Fitting an antibody to a DUF4290 protein

A cysteine sits at the end of a loop, just before a helix that opens with a proline and a pair of glutamates. It marks our site on the target, a DUF4290 domain-containing protein from the Bacteroidota/Chlorobiota group. Every structure and outcome here comes from a prediction model, and none has been tested experimentally.

The target: MSYDRDILDRKVGRNAQLFAQAIARLDTARARFPYLRILVCLIEKAHPEWTRPEPRPRRVARLAEKMSGGALCPEEVAAVAQARDDERSPRSNGQKVKR

The starting antibody Fv: VH: QVQLPESGPRLVKPSETLSLTCSVSGESIESGAEYYTWIRQHPGKGLEWIGNIFVWGTPQYSPSLKTRLTISIDTSKNQFYLRLNSATAADTAVYYCARLGYNIYKKKRRRGGFDVWGQGTTVTVSS VL: DIVMTQSPLSLPVTPGEPASISCRSSQSLAWSDDTHVLDWYLQKPGQSPQLLIYLASNRASGVPDRFSGSGSGTYFTLKISRVEAEDVGVYYCMQRLQLPYTFGQGTKVEIK

Predicted complex (target, then binder):
Amino acid sequence: MSYDRDILDRKVGRNAQLFAQAIARLDTARARFPYLRILVCLIEKAHPEWTRPEPRPRRVARLAEKMSGGALCPEEVAAVAQARDDERSPRSNGQKVKR
Amino acid sequence: QVQLPESGPRLVKPSETLSLTCSVSGESIESGAEYYTWIRQHPGKGLEWIGNIFVWGTPQYSPSLKTRLTISIDTSKNQFYLRLNSATAADTAVYYCARLGYNIYKKKRRRGGFDVWGQGTTVTVSS
Amino acid sequence: DIVMTQSPLSLPVTPGEPASISCRSSQSLAWSDDTHVLDWYLQKPGQSPQLLIYLASNRASGVPDRFSGSGSGTYFTLKISRVEAEDVGVYYCMQRLQLPYTFGQGTKVEIK
């Protein structure tokens, strides 16, 4: 099956790659946002070695761009990844930290 | 066609809040470029990035201003805002709003730099 | 923070002659082998900045083809093949590979 040969990152797998492509078909950033949060989470969990915030959002964005065939904007993905990092850090205006 | 006029008080007293509005015309914030930015320029100096906001409302801030800075968006008014608390004379500058444009580059979605700028508004912080 | 260093800071020019401005970053600006997240802006006297070049080498809409950008990694160049009087102003490079976005100091281009 051609999908197995087209897997760009075996740690995230085929389903995450198809999900990235589906997200890219949504017309607005507002529509993409909740699904990008899920995609970023999947990529981060598949790559626990990516532990530093500054390099991790960039690396996540680069992989998401590749998995979507360039249809996802890497700056948008990086912003979502950074927002998730900020939510987990008390130093990022800790009043907004969610459990 | 897209325009980003800045507005707000031009004179701010020290310790008070500097508040500016960017009104977006010629596109909808919700369906247009989606990324809007504040940049400032001190008298006789270069450009300094202040922060971004995305259409889903999550701002990004310059670390040097982060503790005093709030950027927000109101999609129903097609506006985004700058609030800088505890103003000092060091905050005297021309303030620009700008759009981080959306481009198709080699058949990929990419941001292509700040392709639209407001005319700028001078804010003076003094007694 | 990525530091952007422009050279020269002042560039007197004669109309009709070529001009070149360099920009060096403290870290590589490569997103990929063929993509570098470096933009160039011109601020004409009394005006807002305007985008000239994005992603190192792509001219923005309406920018004359006498402007060209090149470079990779940490070193980038803006060239004007034949300077015109309307090209005076301050030129800035900017990186947006990572936050915070940072500008070079500016290069003031003026007629001799």

Numbering runs sequentially along each chain. Antibody residues are marked heavy or light, and their contact partners belong to the target. Each round mutates the incumbent, the best design so far.

Problem: Round 1 changes heavy glutamate 30 to aspartate and heavy valine 55 to threonine. The glutamate forms a salt bridge with Arg30, while the valine rests on Ala29 and hydrogen-bonds to Arg30 through its backbone. Which way does predicted affinity move?

Solution: Upward, and this becomes the incumbent. Heavy Asp30 keeps the bridge and also packs against Arg30, though heavy Thr55 only grazes the target. The shorter acid may fit more snugly, but the mutations' effects cannot be separated.

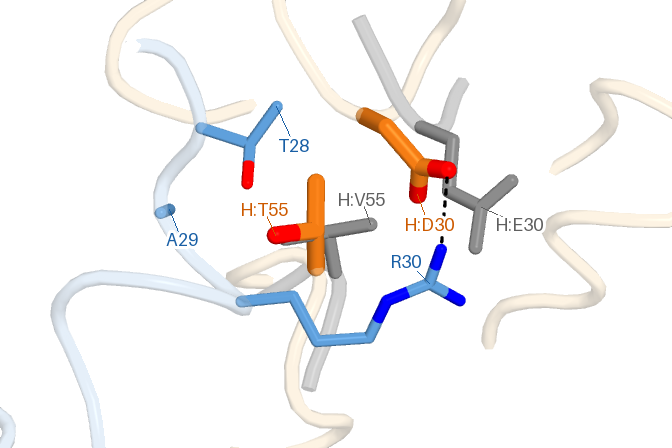
Heavy glutamate 30 to aspartate and valine 55 to threonine near target Ala29 and Arg30, with old side chains gray, new ones orange and target residues blue. These views use one predicted model apiece and draw its polar contacts as dashes; the description keeps to bonds found in a majority of the models.

Problem: Round 2 changes heavy aspartate 30 to glutamine, tryptophan 56 to leucine and glutamine 60 to tryptophan. The aspartate pairs with Arg30, the tryptophan covers Ala29, Phe33, Glu76, Ala79 and Val80, and the glutamine brushes Ala79. Is predicted binding enhanced?

Solution: No, greatly diminished, and the antibody cannot be placed reliably. Removing a charge pair and shrinking the ring over a largely hydrophobic patch are both plausible causes.

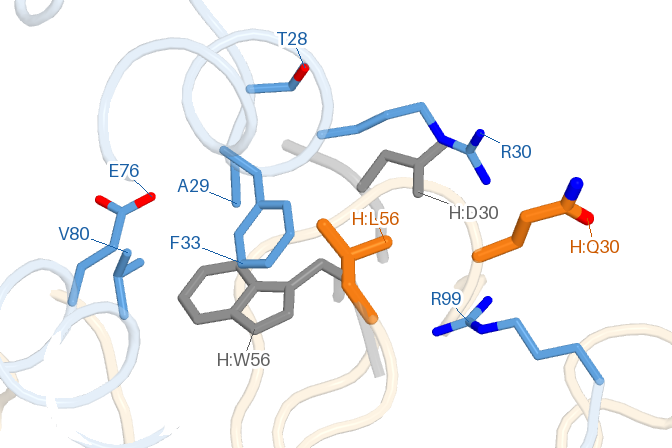
Heavy tryptophan 56 to leucine and aspartate 30 to glutamine, with target Arg30, Phe33 and Val80.

Problem: Round 3 changes heavy glutamine 60 to glutamate, lysine 108 to arginine and arginine 110 to tyrosine. The first two skim Ala79 and Gly69 respectively, and the third has no stable partner. Is this variant expected to hold on as well?

Solution: No, less well. Heavy Arg108 hydrogen-bonds to the Gly69 backbone, but heavy Arg111 leaves Cys73. Shedding positive charge near an acidic patch may also hurt.

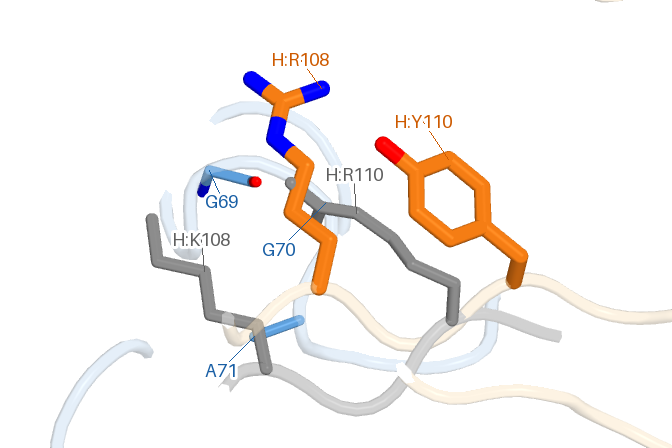
Heavy lysine 108 to arginine and arginine 110 to tyrosine, with target Gly69, Gly70 and Ala71.

Problem: Round 4 changes heavy threonine 55 to valine, tyrosine 102 to arginine and arginine 111 to methionine. The threonine grazes Ala29 and Arg30, the tyrosine has no lasting contact, and the arginine lies on Cys73 and Pro74 while bridging to Glu75. True or false: the model favors this variant.

Solution: False; predicted binding is about the same, and the incumbent stays. Heavy Val55 regains its backbone bond, Arg102 brushes target Asp27, and heavy Met111 packs on Glu75. The lost salt bridge seems dispensable, or is offset.

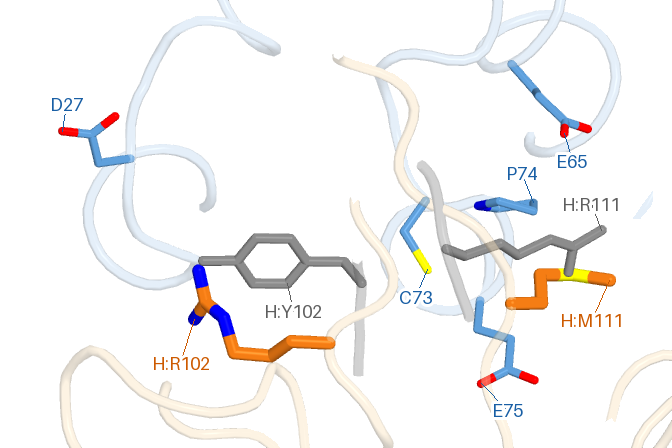
Heavy arginine 111 to methionine and tyrosine 102 to arginine, with target Asp27, Cys73 and Glu75.

Problem: Round 5 changes heavy glutamate 34 to proline, isoleucine 104 to threonine and arginine 111 to phenylalanine. The glutamate touches Cys73 near the like-charged Glu76, the isoleucine has no partner, and the arginine contacts Cys73, Pro74 and Glu75. Where does computed affinity go?

Solution: Up, and all three mutations carry forward. The pose shifts, heavy Phe111 lies across Cys73, Glu75 and Glu76, and heavy Arg110 now bridges to Glu75. Heavy Pro34 merely skims Ala29. Relieved repulsion and a flat ring against the glutamates' carbon stems may both help.

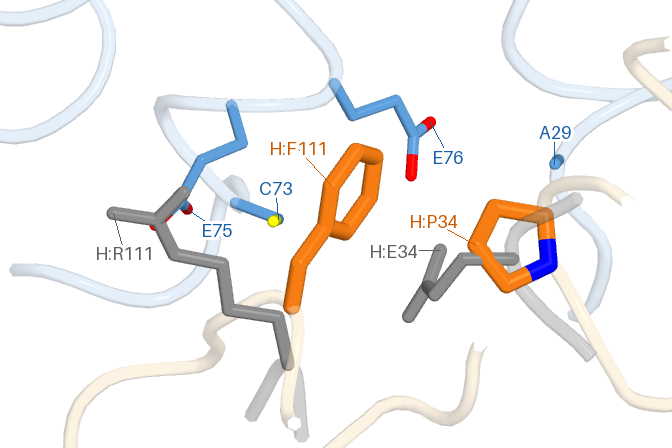
Heavy arginine 111 to phenylalanine and glutamate 34 to proline near target Cys73, Glu75 and Glu76, with the old binder laid onto the new pose.

Problem: Round 6 changes heavy phenylalanine 54 to valine, heavy phenylalanine 111 to tyrosine and light leucine 55 to phenylalanine. The first rests on Ala79, the second on Cys73, Glu75 and Glu76, and the leucine makes no firm contact. Does modelled binding improve?

Solution: No, it falls sharply. The pose moves, heavy Val54 misses Ala79, heavy Tyr111 loses Glu76, and heavy Trp56 comes off Ala79 and Val80. The hydrophobic patch probably needs fuller coverage.

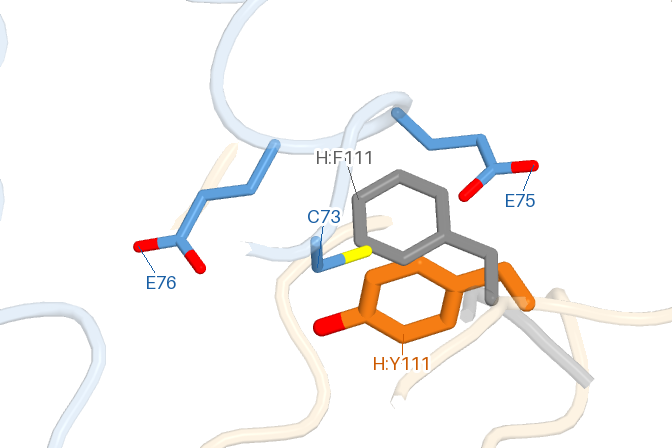
Heavy phenylalanine 111 to tyrosine, with target Cys73, Glu75 and Glu76.

Problem: Round 7 changes heavy lysine 106 to arginine and light valine 37 to leucine. Neither touches the target consistently. Is the predicted grip as good as before?

Solution: Yes, about as good, so the incumbent remains. Light Leu37 just reaches Glu75 and heavy Arg106 finds no partner, as might be expected of conservative changes at the periphery.

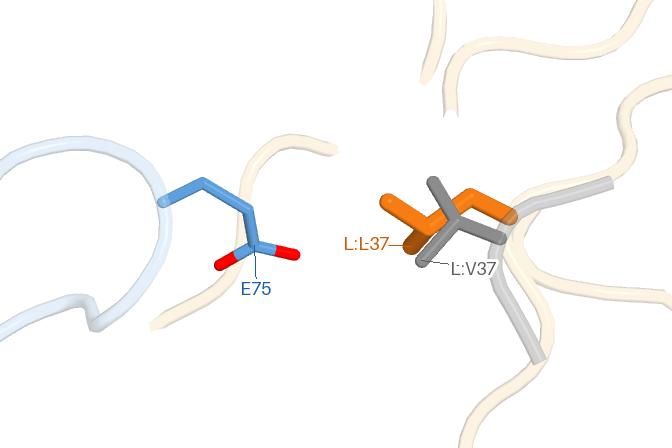
Light valine 37 to leucine, with target Glu75.

Problem: Round 8 changes heavy tyrosine 61 to phenylalanine, heavy phenylalanine 111 to glutamine and light leucine 55 to tyrosine. The tyrosine brushes Gly94 and Gln95, the phenylalanine spans Cys73, Glu75 and Glu76, and the leucine has no partner. True or false: these mutations favor predicted binding.

Solution: False; they strongly disfavor it. Heavy Gln111 misses Glu76. Heavy Tyr102, which in the incumbent now packs on Cys73 and hydrogen-bonds to Arg32 and Glu76, loses those contacts. The ring at 111 may help seat that tyrosine.

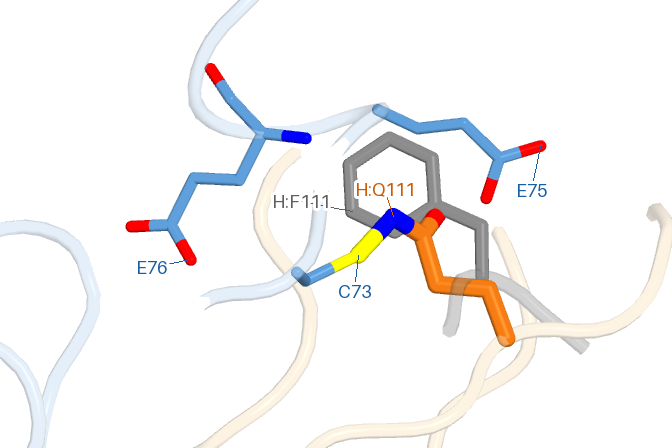
Heavy phenylalanine 111 to glutamine, with target Cys73, Glu75 and Glu76.

Problem: Round 9 changes heavy proline 34 to leucine and phenylalanine 111 to tryptophan. The proline skims Ala29, and the phenylalanine covers Cys73, Glu75 and Glu76. In which direction does expected affinity move?

Solution: Downward. In a shifted pose, heavy Leu34 meets Glu75 and Glu76, heavy Trp111 trades Glu76 for Pro74, and heavy Trp56 leaves Arg30. The added bulk may push the loops out of register.

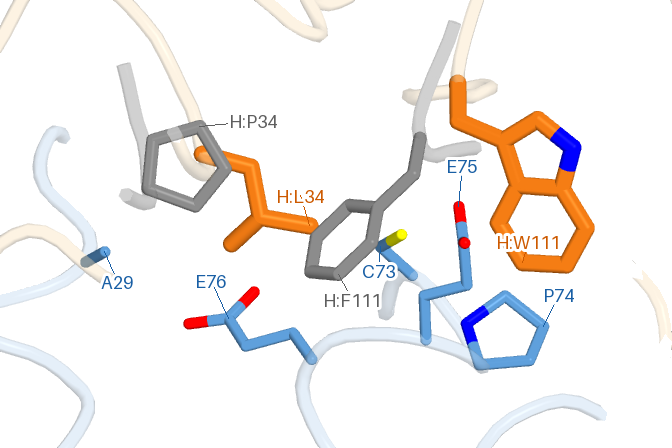
Heavy phenylalanine 111 to tryptophan and proline 34 to leucine, with target Cys73, Pro74, Glu75 and Glu76.

Problem: Round 10 changes heavy serine 31 to aspartate, heavy phenylalanine 111 to asparagine and light leucine 97 to phenylalanine. The serine grazes Thr28, the phenylalanine sits on Cys73, Glu75 and Glu76, and the leucine meets Arg58. Is computed binding strengthened?

Solution: No, much weakened. Heavy Asp31 packs on Thr28 and light Phe97 keeps Arg58, but heavy Asn111 hardly reaches the target and heavy Tyr102 slips off Cys73. Asparagine is probably too small and polar here.

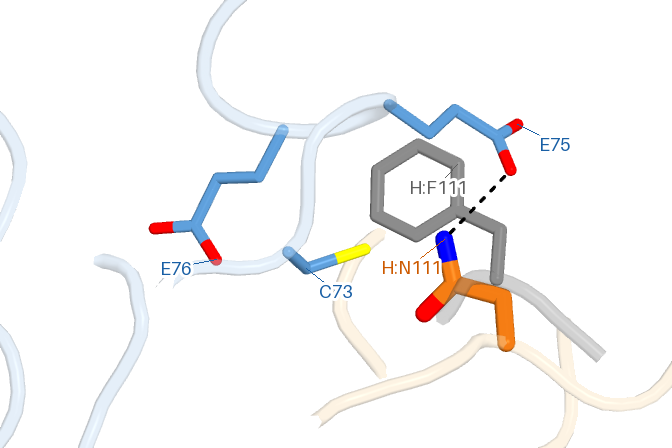
Heavy phenylalanine 111 to asparagine, with target Cys73, Glu75 and Glu76.

Problem: Round 11 changes heavy glycine 101 to methionine, heavy asparagine 103 to valine and light valine 37 to leucine. None has a stable target contact. Is the variant predicted to hold on as well?

Solution: Yes, and even better, making it the incumbent. Only light Leu37 reaches the target, brushing Glu75, so contacts do not explain the gain. Since that leucine accompanied no gain in round 7, the heavy mutations may be steadying the loop around heavy Tyr102.

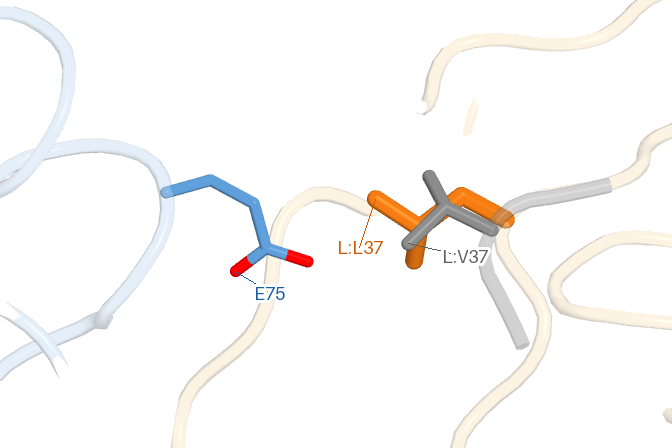
Light valine 37 to leucine, with target Glu75.

Problem: Round 12 changes heavy aspartate 30 to serine, tyrosine 102 to phenylalanine and phenylalanine 111 to isoleucine. The aspartate bridges to Arg30, the tyrosine hydrogen-bonds to Arg32 and Glu76, and both rings lie on Cys73 and Glu76, with the phenylalanine also on Glu75. True or false: predicted binding benefits.

Solution: False; it suffers. Heavy Ser30 loses the bridge, heavy Phe102 keeps only Cys73, and heavy Ile111 misses Glu76. Any of these could contribute, including the missing tyrosine hydroxyl.

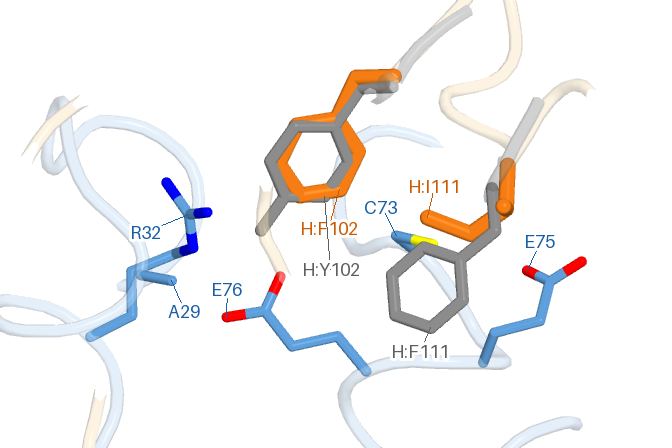
Heavy tyrosine 102 to phenylalanine and phenylalanine 111 to isoleucine, with target Arg32, Cys73 and Glu76.

Problem: Round 13 changes heavy tyrosine 102 to arginine, valine 103 to asparagine and arginine 110 to tyrosine. The tyrosine engages Arg32, Cys73 and Glu76, the valine has no partner, and the arginine lies on Pro74 and bridges to Glu75. Which way does modelled affinity go?

Solution: Far down. Heavy Arg102 finds no partner and heavy Tyr110 only skims Cys73. Arginine at 102 was tolerated in round 4, perhaps because the tyrosine then had no contacts to lose.

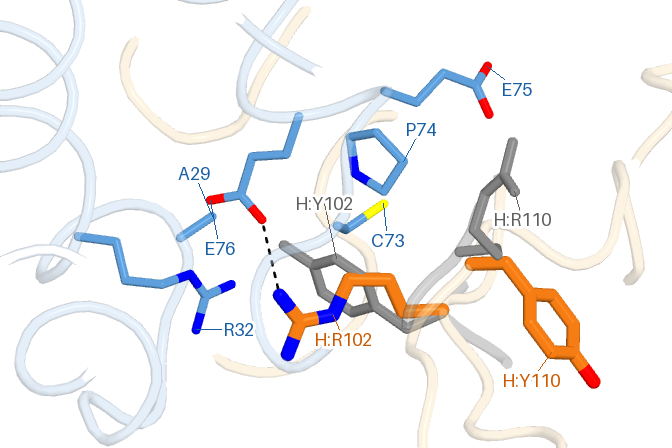
Heavy tyrosine 102 to arginine and arginine 110 to tyrosine, with target Arg32, Cys73, Glu75 and Glu76.

Problem: Round 14 changes heavy tyrosine 102 to histidine, arginine 109 to serine and phenylalanine 111 to methionine. All three touch Cys73. The tyrosine also bonds to Arg32 and Glu76, the arginine bonds backbone to backbone with Gly70 near the like-charged Arg32, and the phenylalanine covers Glu75 and Glu76. Is predicted binding enhanced?

Solution: No, severely diminished. Heavy Ser109 keeps the backbone bond and adds Ala71, but heavy His102 disengages and heavy Met111 misses Glu76. Those losses likely outweigh any relief of repulsion.

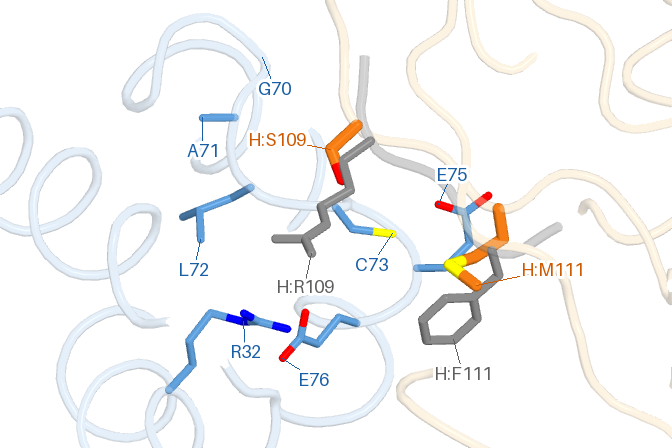
Heavy arginine 109 to serine and phenylalanine 111 to methionine, with target Gly70, Cys73 and Glu76.

Problem: Round 15 changes heavy threonine 55 to isoleucine and tyrosine 102 to histidine. The threonine grazes Ala29 and Arg30, and the tyrosine links Arg32, Cys73 and Glu76. Is the computed hold as good?

Solution: No, far weaker. Heavy Ile55 packs on Ala29 and Arg30 and gains a backbone bond, yet heavy His102 only brushes Arg32 and Glu76. Histidine is probably too short to replace tyrosine's hydrogen bonds.

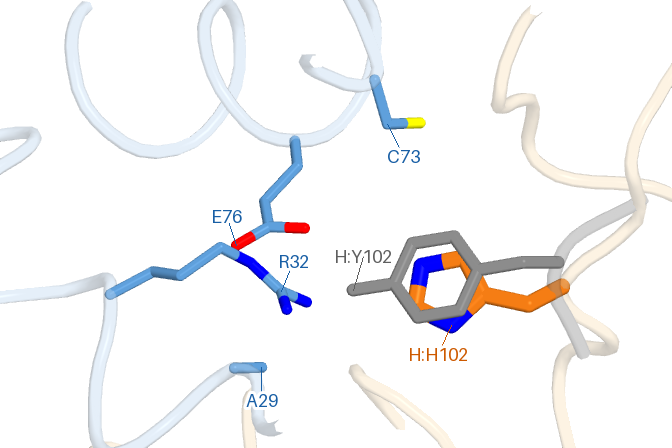
Heavy tyrosine 102 to histidine, with target Arg32, Cys73 and Glu76.

Problem: Round 16 changes heavy phenylalanine 54 to tyrosine, heavy arginine 110 to tryptophan and light serine 32 to aspartate. The phenylalanine meets Ala79, the arginine covers Pro74 and bridges to Glu75, and the serine touches Arg62. True or false: the model favors this variant.

Solution: False; predicted binding is essentially unaffected, and the incumbent stands. Heavy Tyr54 keeps Ala79, light Asp32 loses Arg62, and heavy Trp110 packs on Pro74 and Glu75. Covering that surface may matter more than the salt bridge.

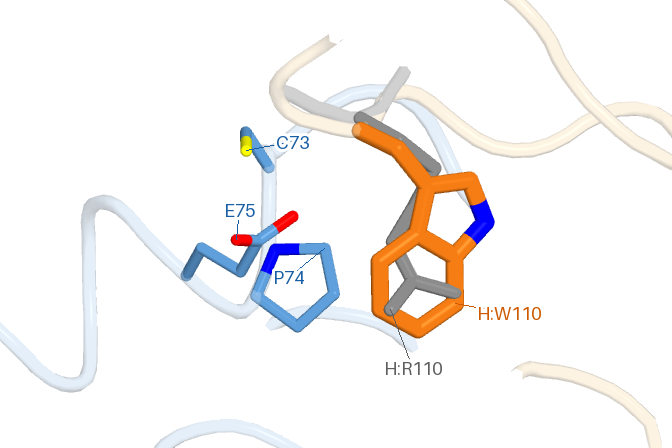
Heavy arginine 110 to tryptophan, with target Cys73, Pro74 and Glu75.

The best design comes from round 11 and includes the mutations of rounds 1 and 5. It is predicted to bind far better than the start, with a confidently modelled interface.

Its sequence: VH: QVQLPESGPRLVKPSETLSLTCSVSGESIDSGAPYYTWIRQHPGKGLEWIGNIFTWGTPQYSPSLKTRLTISIDTSKNQFYLRLNSATAADTAVYYCARLMYVTYKKKRRFGGFDVWGQGTTVTVSS VL: DIVMTQSPLSLPVTPGEPASISCRSSQSLAWSDDTHLLDWYLQKPGQSPQLLIYLASNRASGVPDRFSGSGSGTYFTLKISRVEAEDVGVYYCMQRLQLPYTFGQGTKVEIK

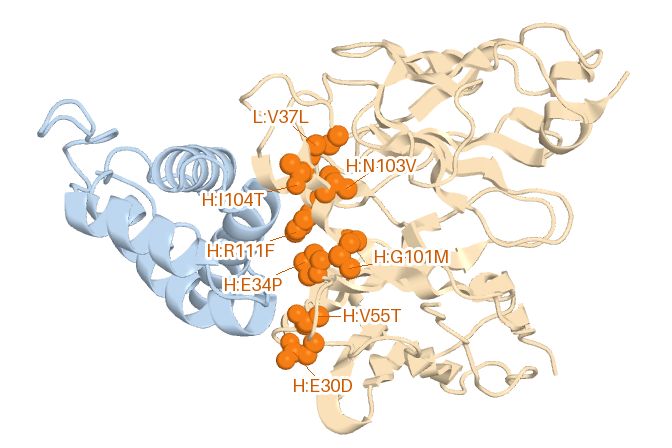
The whole final complex, with the target pale blue, the binder pale orange and side chains that differ from the start as orange spheres.

So what does this target want? Because mutations came in groups, each preference is an inference. Around target Cys73, Glu75 and Glu76, the predictions favor phenylalanine at heavy 111 and tyrosine at heavy 102, whose hydroxyl can bond to Arg32 and Glu76. Every replacement for that phenylalanine lost its packing on Glu76 and came in a poorer design.

They also favor tryptophan at heavy 56 and an aromatic ring at heavy 54 over the patch of target Ala29, Phe33, Ala79 and Val80, with aspartate at heavy 30 facing Arg30. Heavy 110 needs to cover Pro74 and Glu75, as arginine and tryptophan do. Heavy Lys108, bridging to Glu65, heavy Arg109, bonded to the Gly70 backbone, and light Trp31, lying on Arg58 and Pro74, complete the modelled interface.

The predictions argue against shrinking the central rings, enlarging heavy 111, putting tyrosine at heavy 110 or leaving an acid at heavy 34 beside target Glu76. New contacts at the edges do not appear to repay losses around the cysteine.